Scientist: The target is a DUF3768 domain-containing protein from bacteria, and the sequence shown may be one domain of it. The binder is a 78-residue minibinder. These are the two chains we start from.
Target: MHDENATQMAALNGQARRSFDGCRVVITQGIQALGEASISSVLSAVRQFDAFTCDNDPFGEQDFGQITHDGHSIFWKFDYYDLDFTMHSPDPSDPSVTARILTVMLAEEY
Starting binder: GISDELIDAIVKKLFDLVEQGKIRNQEEMKKFVTEYLKENGYKFSDEEVERVFQKVLIRYVRQRDSVLYFINRIKIIQ

Here is the predicted structure of the unmutated complex.
């Protein structure tokens, strides 16, 4: 069972992920190397992602997911910065003080 | 079963080993998880070890700042 902060985070993250609005979307070199058509397919899969489980989303914030595309394991993930991009957001549940970054990456790049 | 305390303990050690340069990729990470479980007396099947590894990997990735980790290797698209 998740608290009200996790529910608010999931709503903000879900809206940003589905719309690519309210966040900056970035792709890593591994994703860039897949080619334009694959990048478009991967981004579409990120926007449509709904496979959250207790194992992969233990805090209920919907801030991480794993996708398989063309044999590649792909992660997407939110990070939260202050508006100046100097440190972690002082309140990730408050969009007025938070820069929300959605990173799409190959799992193997870790 | 597989407790949050077990996963947290493994992840803490994982961060230390990565910082020391002793674990450099997922194959080494999985080997570490397997050995940790054996050394601590867990008698897990291959499937259970894989589940522990996946929980460790996810928690590790969630705890890392991905923007900083990839800072010179990302492209902004939105």
């Amino acid at each position: 069972m998740h608290d009200e902060n996790a529910t608010q985070m999931a709503a903000l993250n879900g809206q940003a992920r589905r719309s690519f609005d309210g966040c900056r979307v970035v792709i890593t070199q591994g994703i860039q190397a897949l080619g334009e058509a694959s990048i478009s397919s991967v981004l579409s899969a990120v926007r449509q992602f709904d496979a959250f489980t207790c194992d992969n989303d233990p805090f209920g914030e919907q801030d991480f997911g794993q996708i398989t595309h063309d044999g590649h394991s792909i992660f997407w993930k939110f990070d939260y910065y202050d508006l100046d991009f100097t440190m972690h957001s002082p309140d990730p549940s408050d969009p007025s003080v938070t820069a929300r970054i959605l990173t799409v990456m190959l799992a193997e790049e870790y | 079963g597989i407790s949050d305390e077990l996963i947290d303990a493994i992840v803490k050690k994982l961060f230390d080993l990565v910082e020391q340069g002793k674990i450099r990729n997922q194959e080494e990470m999985k080997k570490f998880v397997t050995e940790y479980l054996k050394e601590n007396g867990y008698k897990f099947s291959d499937e259970e070890v894989e589940r522990v590894f996946q929980k460790v990997l996810i928690r590790y990735v969630r705890q890392r700042d991905s923007v900083l980790y990839f800072i010179n290797r990302i492209k902004i698209i939105q």
What does the site look like?

Colleague: It is a mostly strand-built surface with greasy and aromatic side chains, including the target's V26, F64, F75, Y81 and M105. Charged residues such as D63, K77 and D79 sit among them, and the chain end from A107 to Y110 lies alongside. The binder covers it with helices 3 and 4, and its tail pairs with the target strand around V25 and I27. Bear in mind that the structures and the verdicts here all come from computation; no affinity has been measured.

Scientist: The first step makes two substitutions in the binder, S66K and K75T. S66, in helix 4, makes a backbone hydrogen bond to target D79, packs against T103 and hydrogen-bonds Y110. K75, in the tail strand, pairs backbone to backbone with I27 and rests on Q32. What happens?

Colleague: The double variant scores far below the parent sequence, which stays as it is. The model no longer gives a placement it trusts, so there are no new contacts to read. A long, charged lysine probably sits poorly where a small serine was, but the two substitutions came together and the blame can't be divided.

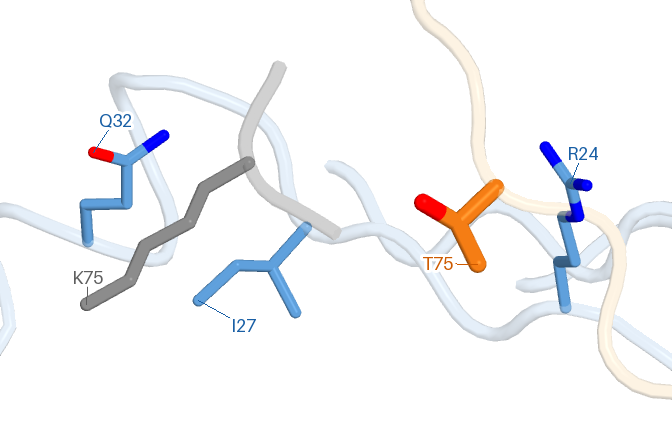
Close-up of K75T laid onto the earlier design's pose, with the old side chain gray, the new one orange and target residues R24, I27 and Q32 blue. The close-ups each come from a single predicted structure, whose polar contacts are dashed; the text follows the consensus of the predictions, so the two can differ.

Scientist: Next is Q26N, in helix 2. The Q26 side chain hydrogen-bonds the backbone of target A107. Does a shorter amide still work?

Colleague: It does: the modelled interface improves, and N26 joins the parent sequence. N26 keeps the bond to the A107 backbone, packs against E108 and gains a backbone-to-backbone hydrogen bond with Y110. The likely reason is that the shorter side chain lets the helix sit closer to the target's chain end.

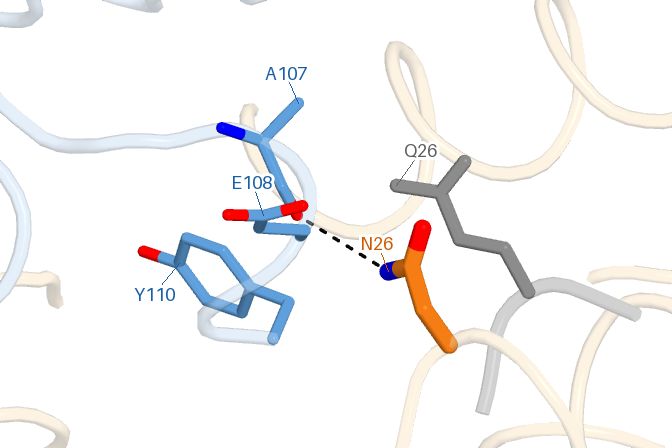
Close-up of Q26N with target residues A107, E108 and Y110.

Scientist: Now R62F, in helix 3. R62 forms a salt bridge with target D63 and lies against F64. Phenylalanine could still meet F64.

Colleague: This substitution is predicted to diminish binding severely, so R62 stays. The binder's placement becomes uncertain. Phenylalanine has no positive charge to offer D63, and that loss probably outweighs any aromatic contact.

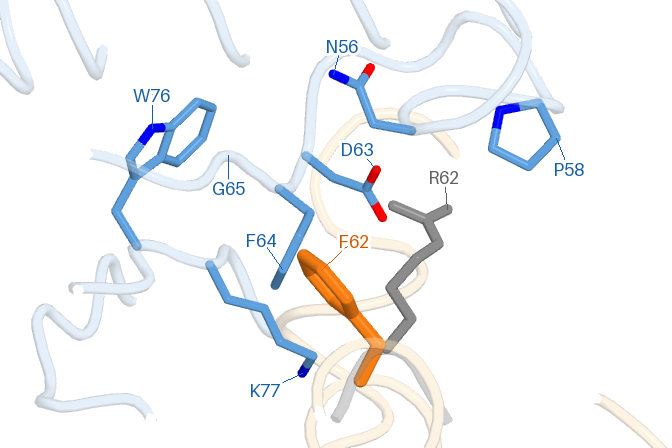
Close-up of R62F laid onto the earlier design's pose, with target residues including D63, F64 and K77.

Scientist: D65T is in the loop before helix 4. D65 hydrogen-bonds and packs on target Y81, but its negative charge is also close to D79's. Would a neutral residue be better?

Colleague: The variant falls far below the parent sequence, and D65 is kept. Again the model finds no placement it can stand behind. Removing the like charge doesn't rescue it; perhaps threonine is a poorer partner for Y81 than the aspartate.

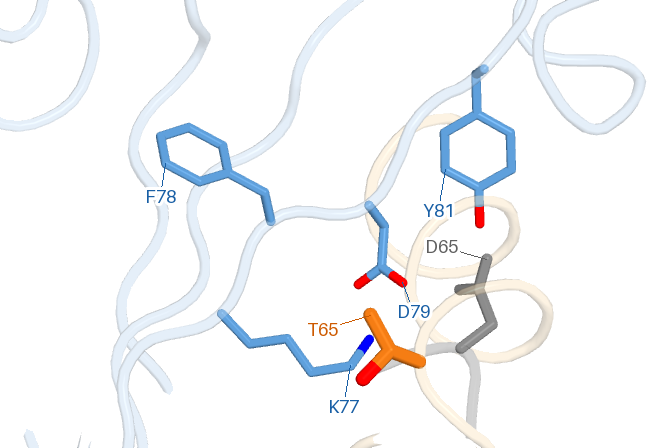
Close-up of D65T laid onto the earlier design's pose, with target residues K77, F78, D79 and Y81.

Scientist: Y69Q, in helix 4, replaces a tyrosine that packs on the target's Y110.

Colleague: The modelled interface deteriorates badly, without a trustworthy pose, and Y69 remains. Glutamine has no aromatic ring to lay against Y110, which is the simplest explanation.

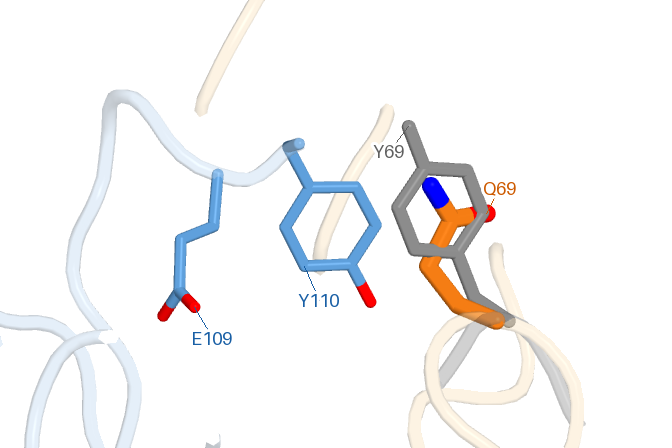
Close-up of Y69Q with target residues E109 and Y110.

Scientist: I76Y is in the tail strand, where I76 packs on target V26. Does a larger, aromatic side chain gain anything?

Colleague: It scores below the parent sequence, a plain loss rather than a collapse, and I76 stays. Y76 touches R24 as well as V26, but N26 loses its packing on E108 and Q78 loses its backbone pairing with V25. The bulk of tyrosine may push the tail slightly out of place.

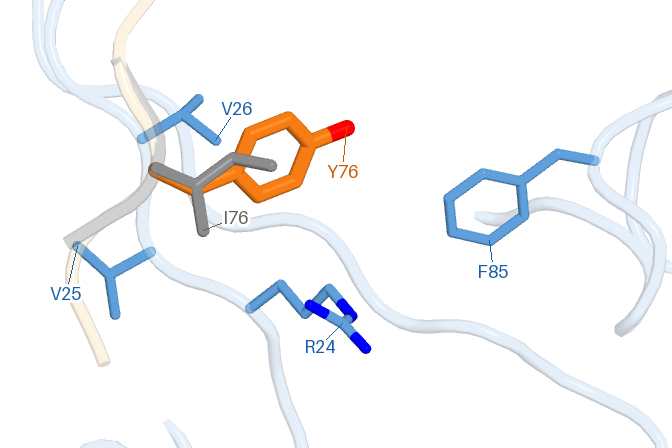
Close-up of I76Y with target residues R24, V25, V26 and F85.

Scientist: S66G takes S66 on its own. In the current parent sequence S66 has its backbone bond to D79, its hydrogen bond to Y110, and packing on T103 and M105.

Colleague: It is predicted to diminish binding greatly, and the pose is lost, so serine stays. Glycine has no hydroxyl to offer Y110. Lysine in the first step lacked that small hydroxyl too, though there it came with K75T.

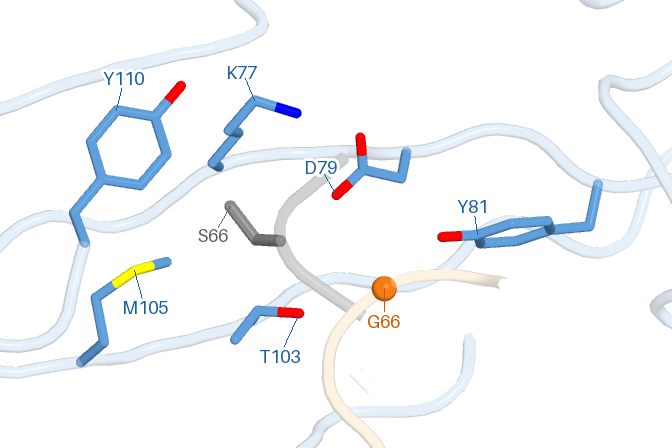
Close-up of S66G with target residues including D79, T103, M105 and Y110.

Scientist: V67F enlarges a helix 4 residue that packs on Y81 and I101.

Colleague: It comes out level with the parent sequence, so V67 is retained. F67 keeps both contacts, adds packing on V26 and makes a backbone hydrogen bond to D79, while D65 now packs on D79. The contacts don't show why these additions bring no gain.

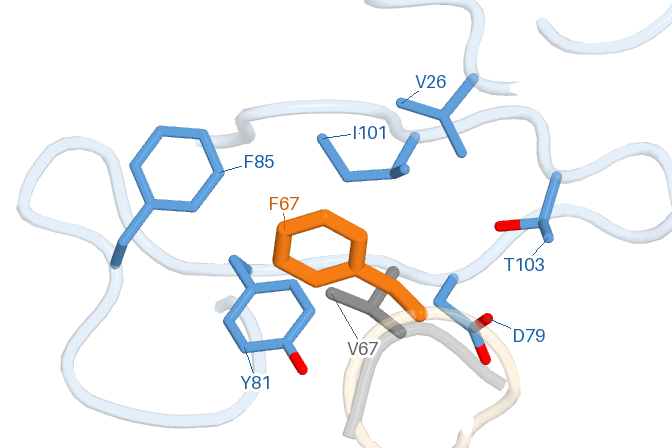
Close-up of V67F with target residues including V26, D79, Y81 and I101.

Scientist: Then N26Q and Y69K together. N26 holds the A107 backbone, packs on E108 and pairs with Y110's backbone; Y69 packs on Y110.

Colleague: The pair scores below the parent sequence, again a plain loss, and neither substitution is kept. There is no reliable pose. N26Q alone would simply restore the starting binder, which ranks lower but does have a confident pose. So the lost pose seems to come with Y69K, and lysine, like glutamine, lacks the aromatic ring.

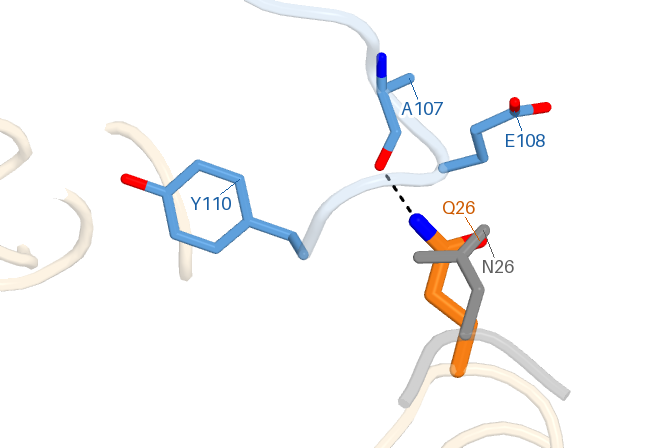
Close-up of N26Q with target residues A107, E108 and Y110.

Scientist: F70H, also in helix 4. F70 packs on target T28, M105, E109 and Y110. Histidine keeps a ring.

Colleague: Even so, the variant is far below the parent sequence, and F70 stays. The model can't place the binder with confidence. Histidine's ring is smaller and more polar, which probably suits this largely greasy pocket less well.

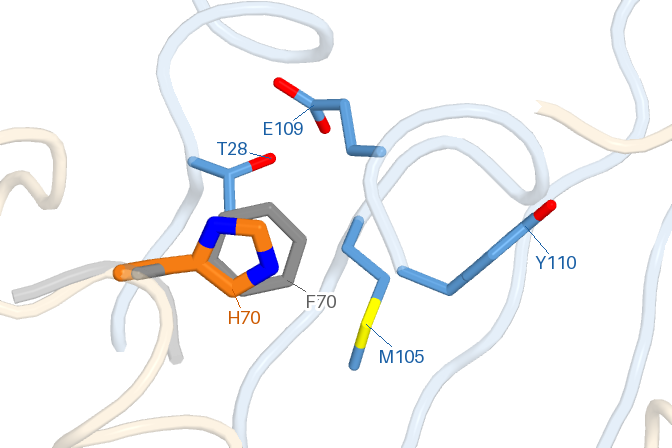
Close-up of F70H with target residues T28, M105, E109 and Y110.

Scientist: Q78N is at the very end of the chain. Q78 packs on F20 and V25 and pairs with V25's backbone.

Colleague: This one is predicted to boost binding, and N78 is carried forward beside N26. The new side chain hydrogen-bonds the backbone of F20, C23 and V25 and packs on R24 and V25, though the backbone pairing with V25 goes. The short amide seems well matched to exposed backbone groups here.

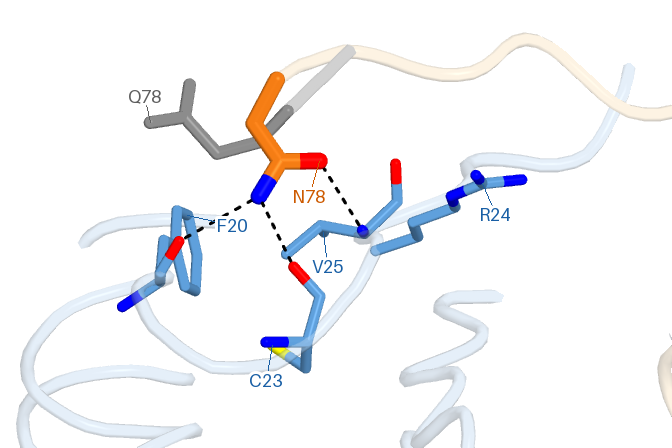
Close-up of Q78N with target residues F20, C23, R24 and V25.

Scientist: R62F returns, now on a parent sequence with N26 and N78. R62 still bridges to D63 and packs on F64. Does the new background change the answer?

Colleague: No. The modelled interface again deteriorates sharply, with no dependable pose, and R62 is kept. The missing positive charge opposite D63 remains the likely cause.

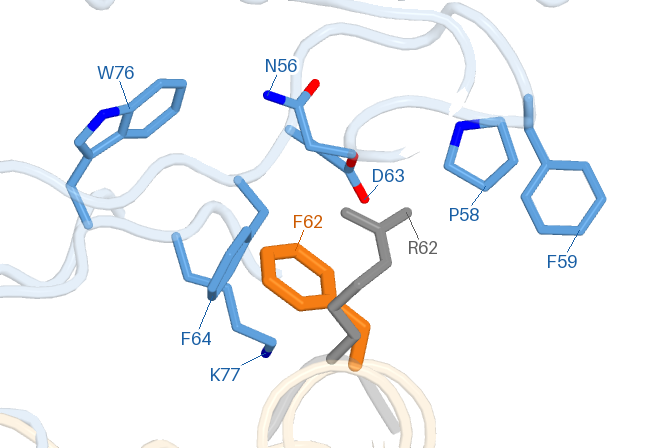
Close-up of R62F laid onto the earlier design's pose, with target residues including F59, D63 and F64.

Scientist: What if R62F is joined by R64S? R64, in the loop, makes a backbone hydrogen bond to target K77.

Colleague: The double variant also lands far below the parent sequence, and both arginines stay. No pose is trusted. R62F fails by itself, so this result says little about R64S.

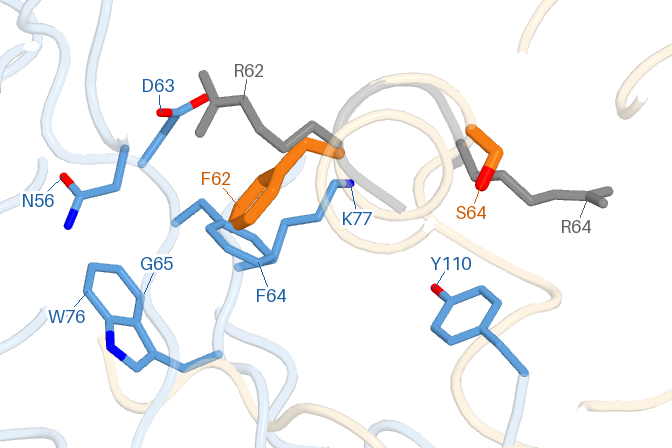
Close-up of R62F and R64S laid onto the earlier design's pose, with target residues including D63, F64, K77 and Y110.

Scientist: And R62Y, which puts a ring with a hydroxyl in place of the D63 salt bridge and F64 packing?

Colleague: Binding is predicted to drop heavily here too, and the pose goes with it; R62 holds its place. Tyrosine is polar at its tip but normally uncharged, so it can't replace the salt bridge.

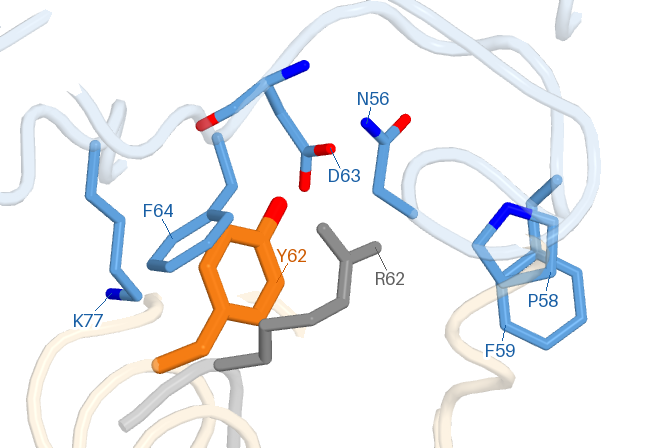
Close-up of R62Y laid onto the earlier design's pose, with target residues including D63, F64 and K77.

Scientist: M29K and I76L come together. M29, in helix 2, has no steady contact with the target, and I76 packs on V26.

Colleague: The pair scores far above the parent sequence, and both are carried forward. K29's side chain hydrogen-bonds the backbone of Y110 and packs on that residue, while L76 reaches R24 as well as V26. A long, polar side chain plausibly finds a use beside the target's chain end, but nothing separates the two contributions.

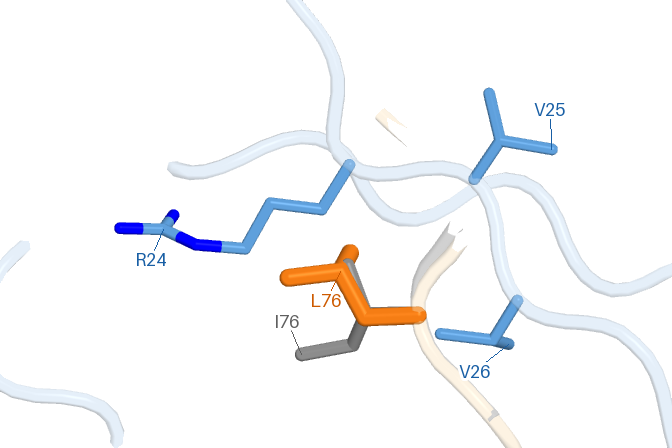
Close-up of I76L with target residues R24, V25 and V26.

Scientist: K75N and I77V, both in the tail. K75 pairs with I27's backbone and packs on Q32; I77 pairs with V25's backbone and packs on V25, I27 and L43.

Colleague: Together they bring a large predicted loss, so K75 and I77 stay. Both backbone pairings survive, N75 hydrogen-bonds Q32, and I74 gains packing on I27. However, V77 no longer reaches L43, and L76 loses V26. Valine's smaller size may leave a gap, though these modest changes don't fully explain so large a fall, and the two substitutions aren't separated.

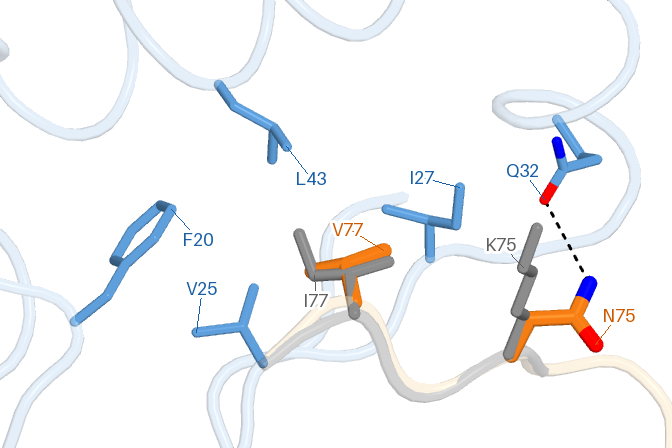
Close-up of I77V and K75N with target residues F20, V25, I27, Q32 and L43.

Scientist: I74M, a little earlier in that strand, replaces an isoleucine that packs on V26 and T28.

Colleague: The variant is far below the parent sequence, which keeps I74. M74 still packs on V26 but not T28, and K29 loses its packing on Y110. Methionine's flexible, unbranched chain may fill this spot less well.

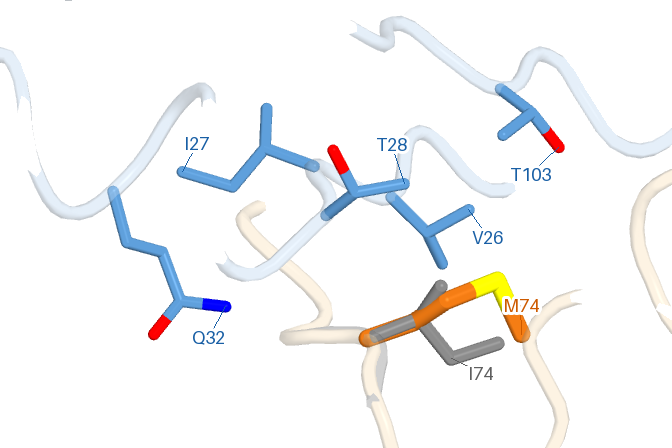
Close-up of I74M with target residues including V26, I27 and T28.

Scientist: R64E with D65R swaps the charges of two loop neighbors. R64 has its backbone bond to K77 and packs on Y110; D65 bonds and packs on Y81, with D79's like charge nearby.

Colleague: The modelled interface deteriorates severely and the pose is no longer credible, so neither is adopted. An arginine near D79 looks favorable on charge alone, yet the pair fails. Losing D65's contact with Y81 may matter more, but the two effects can't be told apart.

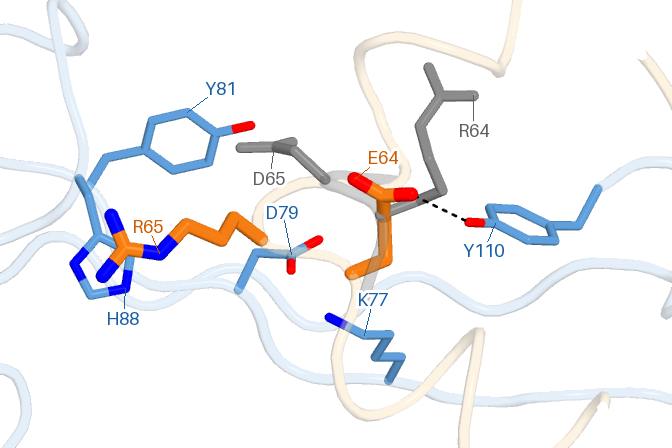
Close-up of R64E and D65R with target residues including K77, D79, Y81 and Y110.

Scientist: I77W enlarges the residue that pairs with V25 and packs on V25, I27 and L43.

Colleague: It is predicted to diminish binding strongly, and I77 stays. W77 keeps all those contacts and adds F20 and I39, but L76 loses V26. Tryptophan is probably too bulky here, so wider contact doesn't mean a better predicted interface.

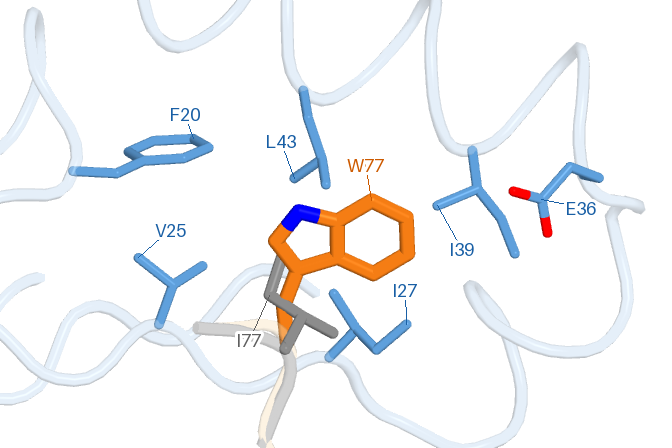
Close-up of I77W with target residues including F20, V25, I27, I39 and L43.

Scientist: Where does that leave the best design?

Colleague: With Q26N, M29K, I76L and Q78N, and a predicted score far above the starting binder's.
Final binder: GISDELIDAIVKKLFDLVEQGKIRNNEEKKKFVTEYLKENGYKFSDEEVERVFQKVLIRYVRQRDSVLYFINRIKLIN

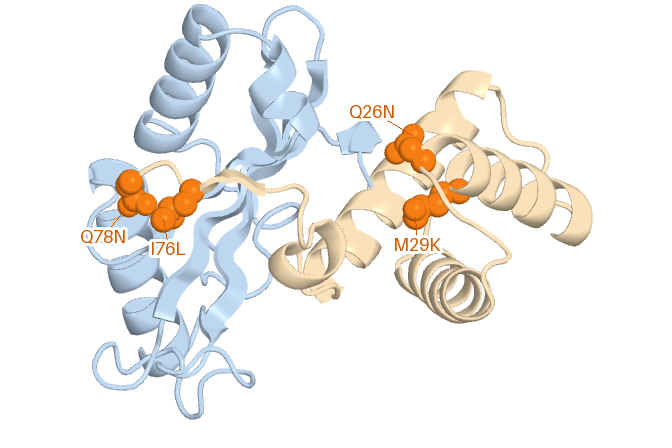
The whole final complex, with the target pale blue, the binder pale orange and the side chains that differ from the start shown as orange spheres.

Scientist: So what does this target want from a binder?

Colleague: The predictions favor a greasy, aromatic center with exact polar contacts around it. In helix 4, keep F70 against T28, M105 and Y110, and an aromatic at position 69 for Y110. Position 66 wants a small serine, and position 67 accepts valine or phenylalanine equally.

In helix 3, position 62 needs a positive charge for D63; neither aromatic tried there holds up. In the loop, D65 is best left to Y81 despite D79 nearby. R64 changed only in company, so its own needs remain open.

The tail wants branched, greasy residues that fit: isoleucine at 74 and, with less certainty about valine, at 77, where tryptophan fares badly. At 76, tyrosine is worse than isoleucine, while leucine is favored only alongside K29. K75 also looks worth keeping, though its replacements were never tried alone.

At the edges, short amides at 26 and 78 suit the target's exposed backbone, and K29 may help at Y110. What to avoid is losing the charge at 62, trading the rings at 69 and 70 for polar groups, or adding bulk to the tail just to touch more. Whether any of these designs really binds is still unknown.